An exposed leucine, set on a strand among charged and nonpolar neighbours, marked the binding site on the target, an SRPBCC family protein from Agrococcus.

Target sequence: MGDTIPALTMTEDAMLQVDETLDIAAPPEAVFAAWDDAAGLAAFLTGVRSVHAETLERMRWRVDIAGIDPVFYAVLLERLPGERLLWTSVDAITHHGLVDLAPLPCGGTRMTVRLAWTPRPLRPDEPVGIDLDELTVRCDLQRLKRRIESAHARDAQAAAPAAA

Starting minibinder, 73 residues: MKRMTNKELFEKVIEYKLEYYKSSGIKIPDSKKKEIKEAIESLIREFEEDGSDDPNEVLDAVFKIDKIFKRDQ

Modelled complex:
Amino acid sequence: MGDTIPALTMTEDAMLQVDETLDIAAPPEAVFAAWDDAAGLAAFLTGVRSVHAETLERMRWRVDIAGIDPVFYAVLLERLPGERLLWTSVDAITHHGLVDLAPLPCGGTRMTVRLAWTPRPLRPDEPVGIDLDELTVRCDLQRLKRRIESAHARDAQAAAPAAA
Amino acid sequence: MKRMTNKELFEKVIEYKLEYYKSSGIKIPDSKKKEIKEAIESLIREFEEDGSDDPNEVLDAVFKIDKIFKRDQ
Repeated sequence: MGDTIPALTMTEDAMLQVDETLDIAAPPEAVFAAWDDAAGLAAFLTGVRSVHAETLERMRWRVDIAGIDPVFYAVLLERLPGERLLWTSVDAITHHGLVDLAPLPCGGTRMTVRLAWTPRPLRPDEPVGIDLDELTVRCDLQRLKRRIESAHARDAQAAAPAAA
Repeated sequence: MKRMTNKELFEKVIEYKLEYYKSSGIKIPDSKKKEIKEAIESLIREFEEDGSDDPNEVLDAVFKIDKIFKRDQ
């Protein structure tokens, strides 16, 4: 009974990442708004309790993965409305994000998301379990897509003479 | 409103990371500070020569900076 993860994969170079492209049936400004809503990010990102924008560029993330509630800080490196968000953590936790948006001919958006993180201890004597696998993140992004599309469909229906 | 240059981005990342280490009481050896400075200058030079606006390349550069700060093995 020894299903062990190989110890060789626990070097400092171990990094998990997701690079996903999703086509979303909503315009780029609606997609951007979902990411730019710091409070709303916790609704779809697994293991995130809250994201609080302390300044225009500094964010405090509270995470709850594996029953630990650590806080880390990130800085927003780029914020191009309707086009791009780029951020990086600046403390012991490694977490980087890129959201790149391109309009599609039919009014939709091609969203490319690149998230990268490494499992690093926050403190020398407390290994922090930021064991977030790529499949979970991919599922989170699908959930985000559906939330955006549902919200956009409701807004479009409200703006048109509705039968329903 | 005003987009930062890649140089400004990398300098800000480094400033925040140095501030974190200082506030945490973690000392960075002078040789490592020199390595960080040299790596940053090299990255800035590469971006100025290439004229790249590719955010994936910027993110990769930020990751390299992070690895230098955390590398001690």

That leucine, target Leu77, met binder Met4 in the opening loop and Leu9 and Val13 in helix 1. Binder helix 3 lay across target Leu86, His96 and Leu98, near Arg84 and Arg114. All structures and binding effects described here were computed, not measured. Each candidate made one or more swaps in the binder, starting from the baseline, the best design up to that point.

## Candidate 1: Leu9Tyr

Leu9Tyr, in helix 1, was predicted to diminish binding and was dropped. The leucine had rested against target Leu77. The variant could not be placed reliably on the target, so crowding by the larger, more polar ring was only a possible explanation.

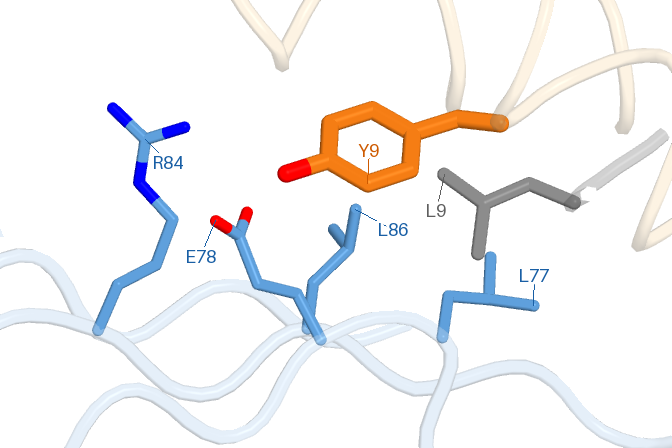
Leu9Tyr near target Leu77, Glu78, Arg84 and Leu86, with the old side chain gray, the new one orange and target residues blue. Here and below, any dashes link polar atoms that lie close in one sampled model; the text follows the consensus of the predictions, so the two can differ.

## Candidate 2: Arg3Trp and Lys17Ala

Together, Arg3Trp and Lys17Ala were expected to reduce affinity sharply, and neither was kept. Loop residue Arg3 had formed a salt bridge with target Glu78, while Lys17 in helix 1 had leaned on target Val90. Both swaps removed a long, positive side chain, but with no dependable model of the complex, neither could be singled out.

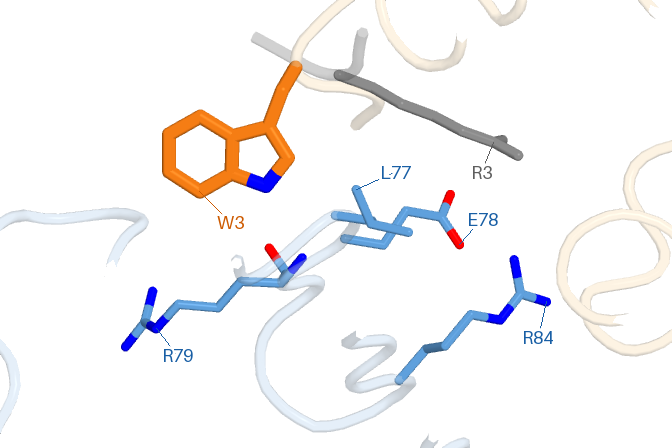
Arg3Trp, laid onto the earlier design's pose, near target Leu77, Glu78, Arg79 and Arg84.

## Candidate 3: Met4Leu

The loop swap Met4Leu left predicted binding about the same, so the baseline stood. Methionine had lain against target Leu77, which the shorter leucine only grazed. Binder Met1 gained contact with target Glu78, perhaps offsetting the loss.

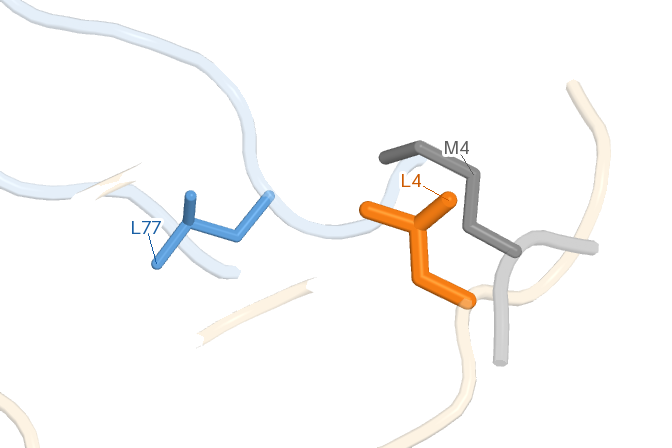
Met4Leu beside target Leu77.

## Candidate 4: Tyr16His and Pro55Tyr

Pairing Tyr16His with Pro55Tyr was predicted to diminish binding, and the pair was discarded. In helix 1, Tyr16 had hydrogen-bonded to target Glu57 and touched Val75 and Val90. In helix 3, Pro55 had sat against target Arg84 and Leu98. The variant's placement was too uncertain to show what became of these contacts.

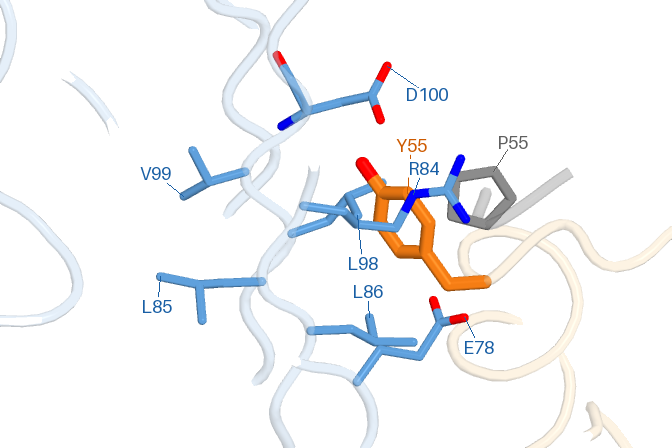
Pro55Tyr, superimposed on the earlier design's pose, near target Glu78, Arg84, Leu86 and Leu98.

## Candidate 5: Pro55Lys

Pro55Lys was predicted to boost binding greatly and gave the new baseline. Lysine retained proline's contacts with target Arg84 and Leu98 and also reached Leu86. Its methylene chain offers nonpolar surface, which plausibly outweighed the cost of a positive charge beside that arginine.

Elsewhere, the backbone of binder Met4 gained a hydrogen bond to target Glu78, while some packing disappeared, including that of Met4 on target Leu77. The benefit may therefore have been more than local.

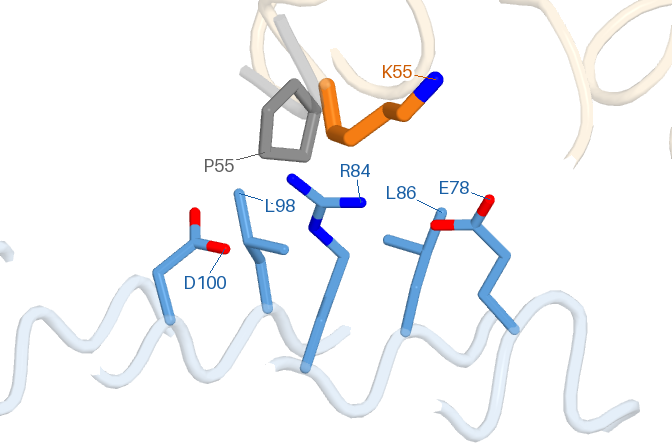
Pro55Lys among target Glu78, Arg84, Leu86, Leu98 and Asp100.

## Candidate 6: Leu9Phe

A large reduction in affinity was expected from Leu9Phe, which was set aside. Leucine had touched target Leu77 and Glu78, whereas phenylalanine kept only Leu77. Since this ring lacks tyrosine's hydroxyl, aromatic bulk or shape seemed a likelier shared problem than polarity.

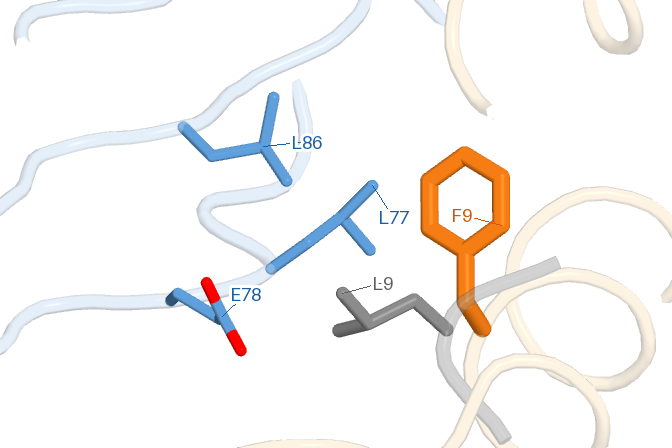
Leu9Phe beside target Leu77, Glu78 and Leu86.

## Candidate 7: Tyr20His and Lys70Asn

Tyr20His with Lys70Asn was expected to enhance affinity, and both entered the baseline. In helix 1, histidine preserved tyrosine's packing on target Val90 and Asp91, added Tyr73, and hydrogen-bonded to Arg58 and Asp91. Its ring can both donate and accept hydrogen bonds, which suits such a mixed patch.

In helix 3, Asn70 kept lysine's hydrogen bond to the target Ala92 backbone, lost the one to Thr94, and settled against Ala92 and Leu122. Credit could not be divided between the swaps.

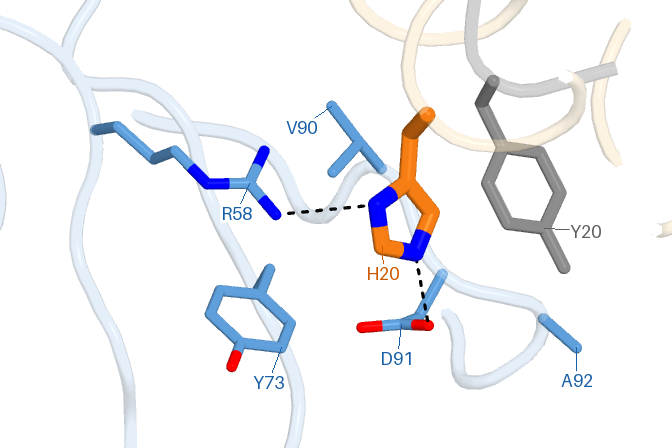
Tyr20His among target Arg58, Tyr73, Val90, Asp91 and Ala92.

## Candidate 8: Lys17Val and His20Tyr

Lys17Val and His20Tyr were predicted to diminish binding severely and were not adopted. Lys17 had hydrogen-bonded to the target Ser89 backbone and touched Val90; the short valine held no lasting contact. Tyr20 traded histidine's hydrogen bonds for one to the target Ala92 backbone. The binder also shifted, and its Tyr16 lost hold of target Glu57. Either swap could have contributed.

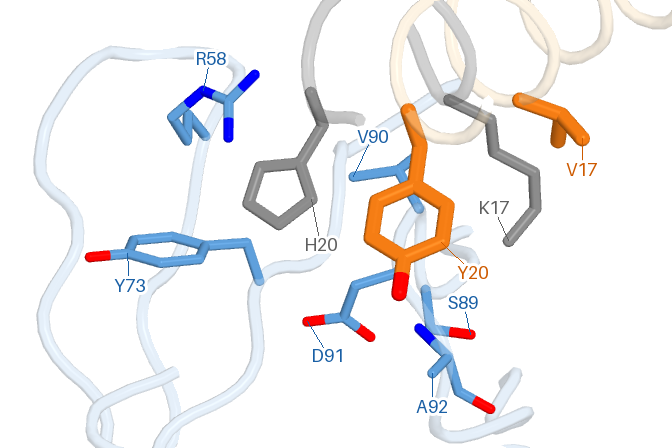
His20Tyr and Lys17Val near target Arg58, Tyr73, Ser89, Val90, Asp91 and Ala92.

## Candidate 9: Lys2Pro

Expected affinity hardly moved with Lys2Pro, and the baseline was retained. Both residues merely brushed target Glu78, consistent with a peripheral loop position that asked little of its side chain.

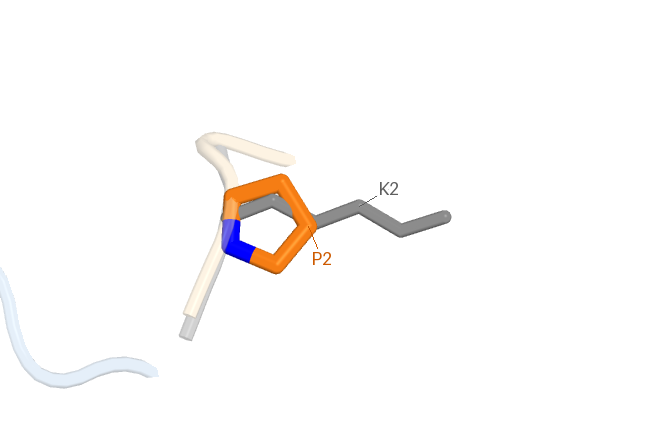
Lys2Pro, with no target residue close enough to be drawn.

## Candidate 10: Lys55Arg and Asp60Lys

The helix 3 swaps Lys55Arg and Asp60Lys were expected to reduce affinity and went no further. Arg55 gained a salt bridge to target Glu78 but stopped packing against Arg84, while staying near its positive charge. Asp60 had paired with target Arg114, whereas Lys60 found no stable partner. The charge reversal was a plausible cause, though it was never tested alone.

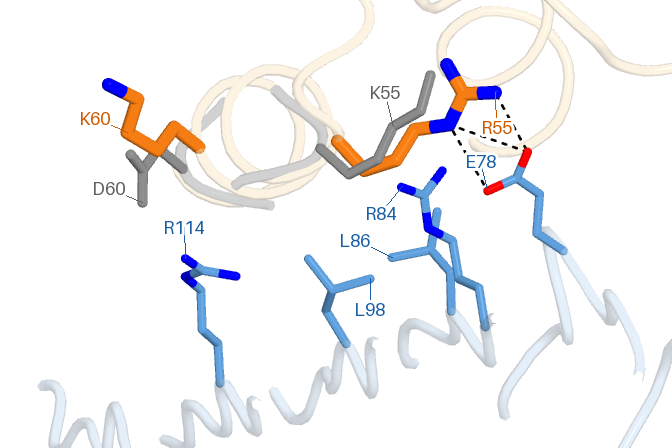
Lys55Arg and Asp60Lys near target Glu78, Arg84, Leu86, Leu98 and Arg114.

## Candidate 11: Tyr16Gln

Tyr16Gln was predicted to leave binding essentially unchanged, so tyrosine stayed. Glutamine maintained contact with target Val75 but gave up the hydrogen bond and packing with Glu57. Those contacts apparently added little, perhaps because water competes well for an exposed carboxylate.

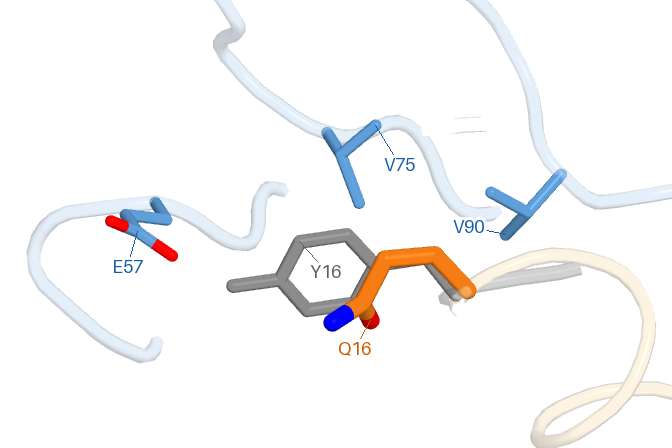
Tyr16Gln beside target Glu57, Val75 and Val90.

## Candidate 12: Asn56Val

With Asn56Val in helix 3, predicted affinity held roughly steady, and the swap was not kept. Asparagine had hydrogen-bonded to target Arg114 through both side chain and backbone; valine only skimmed Arg114 and Leu98. The contacts did not explain why this loss cost so little.

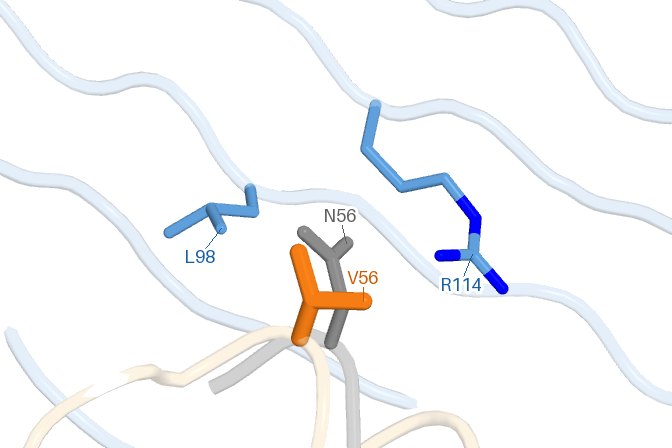
Asn56Val beside target Leu98 and Arg114.

## Candidate 13: Lys55Gly

Lys55Gly was predicted to diminish binding greatly, so lysine remained. Its packing against target Arg84, Leu86 and Leu98 dwindled to faint contact with Arg84 and Leu98, and the binder moved on the target. This supported a role for the lysine's hydrocarbon chain, although glycine may also have loosened helix 3.

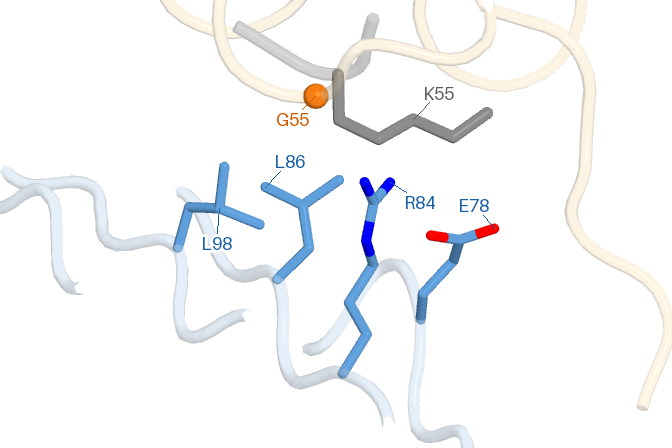
Lys55Gly near target Glu78, Arg84, Leu86 and Leu98.

## Candidate 14: His20Tyr and Phe63Tyr

Combining His20Tyr with Phe63Tyr made little difference to expected affinity, and the baseline held. Tyr20 lost histidine's hydrogen bonds and touched only target Asp91. In helix 3, Tyr63 lay against target Met15 and Thr94, as phenylalanine had. Unless Tyr63 compensated, histidine mattered less than its contacts suggested, which cast suspicion on Lys17Val in candidate 8.

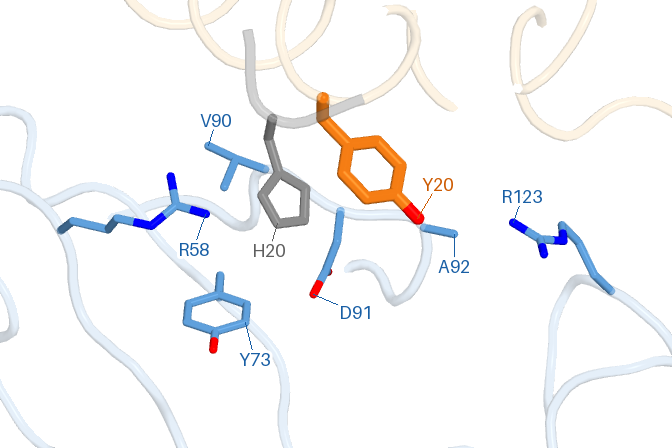
His20Tyr among target Arg58, Tyr73, Val90, Asp91, Ala92 and Arg123.

## Candidate 15: Tyr16Leu and Leu59Phe

Tyr16Leu plus Leu59Phe was expected to reduce affinity steeply and was rejected. Leu16 kept target Val75 but lost Glu57. In helix 3, Phe59 extended leucine's contacts with target Leu86 and His96 to Gly97 and Leu98. Because Tyr16Gln had shed the same glutamate contacts harmlessly, the bulky ring was a reasonable but unproven suspect. More contact need not mean a better fit.

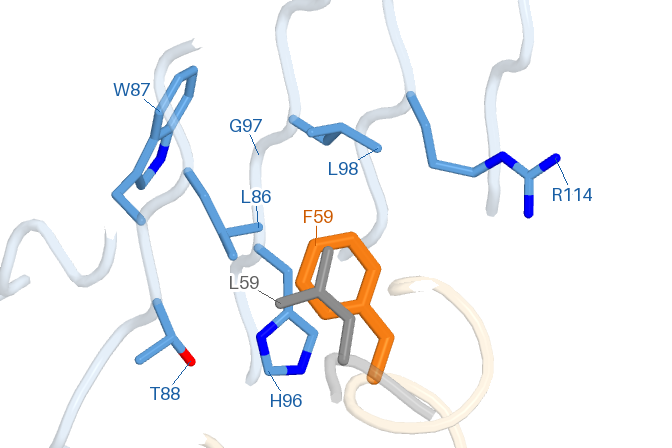
Leu59Phe near target Leu86, His96, Gly97, Leu98 and Arg114.

## Candidate 16: Val13Ala

In helix 1, Val13Ala was predicted to boost binding, and it joined the baseline. Valine had touched target Leu77 and Thr88, while alanine met only Leu77. However, binder Leu9 now reached target Leu86, and binder Lys12 hydrogen-bonded to the target Leu77 backbone. Alanine, being smaller and more favorable to helices, may have let its neighbours settle against the strands.

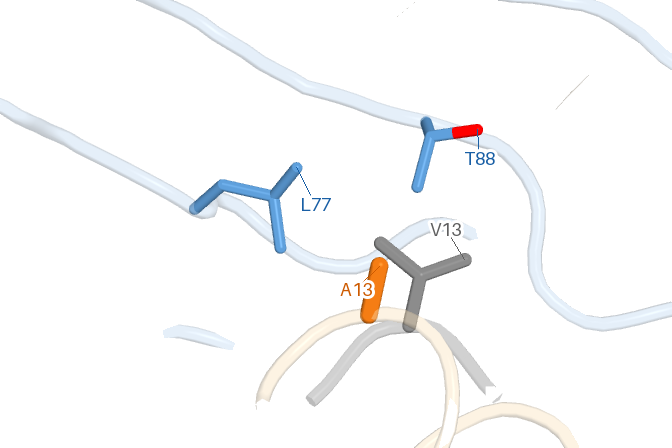
Val13Ala beside target Leu77 and Thr88.

## Candidate 17: Leu9Lys

Predicted binding diminished sharply with Leu9Lys, so leucine was retained. Lysine formed a salt bridge with target Glu78 but abandoned Leu77 and Leu86. The hydrogen bonds from binder Met4 and Lys12 to the target's Glu78 and Leu77 also vanished. An ion pair was apparently a poor exchange for well-fitted nonpolar packing.

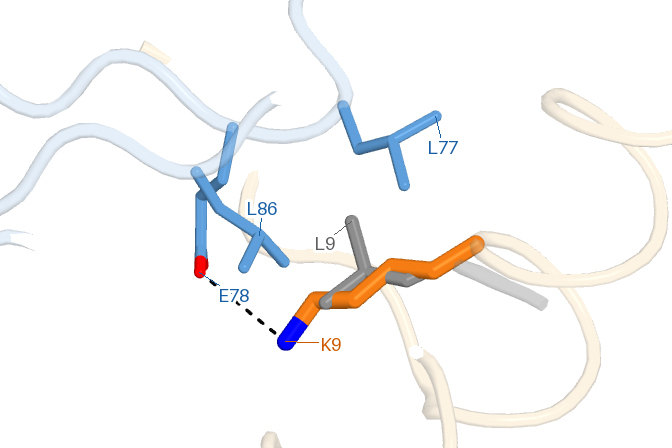
Leu9Lys beside target Leu77, Glu78 and Leu86.

## Candidate 18: Val58Ile

Val58Ile, in helix 3, was expected to reduce affinity and was not carried forward. Valine had lightly touched target Leu77, and isoleucine grazed Leu86 as well. Meanwhile binder Leu9 lost its packing on target Leu86, suggesting that the extra carbon disturbed a better-placed neighbour.

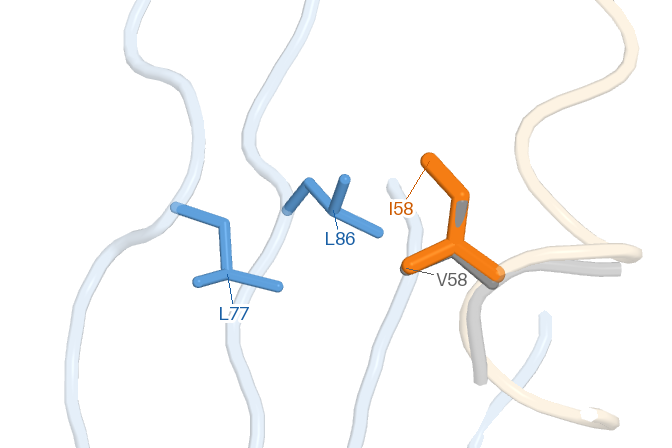
Val58Ile near target Leu77 and Leu86.

## What the target wanted from a binder

Candidate 16 was the best design overall. Carrying Val13Ala, Tyr20His, Pro55Lys and Lys70Asn, it was predicted to bind far better than the start, and its interface was modelled with confidence.

Final sequence: MKRMTNKELFEKAIEYKLEHYKSSGIKIPDSKKKEIKEAIESLIREFEEDGSDDKNEVLDAVFKIDKIFNRDQ

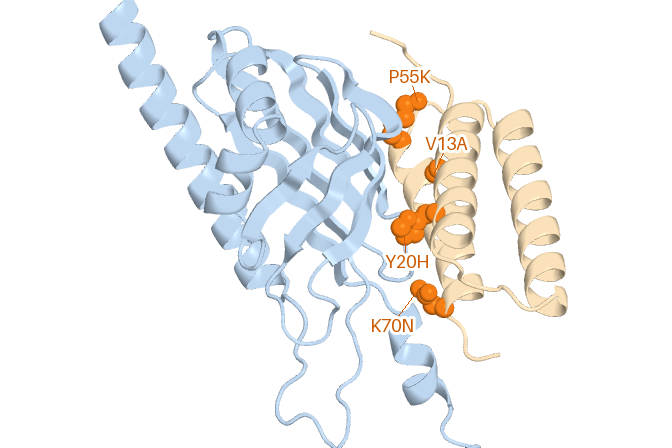
The whole final complex, with the target pale blue, the binder pale orange and side chains that differ from the start as orange spheres.

The predictions favored closely fitted aliphatic packing over target Leu77, Leu86 and Leu98. On the binder, that meant leucine at 9, a small alanine at 13, valine rather than isoleucine at 58, and the long chain of lysine at 55, even beside a target arginine.

Evidence from paired swaps was less certain. It leaned toward keeping binder Arg3, Lys17, Leu59 and Asp60, although the last had no salt bridge in the final model. It also favored His20 together with Asn70, polar residues facing the target loop from Val90 to Ala92, though histidine's hydrogen bonds likewise did not persist. Binder positions 2, 4, 16 and 56 each tolerated the lone swap tried there.

The predictions argued most clearly against aromatic rings or lysine at binder position 9, glycine at 55 and added bulk at 58, and more tentatively against a short side chain at 17, a ring at 59 or a positive charge at 60.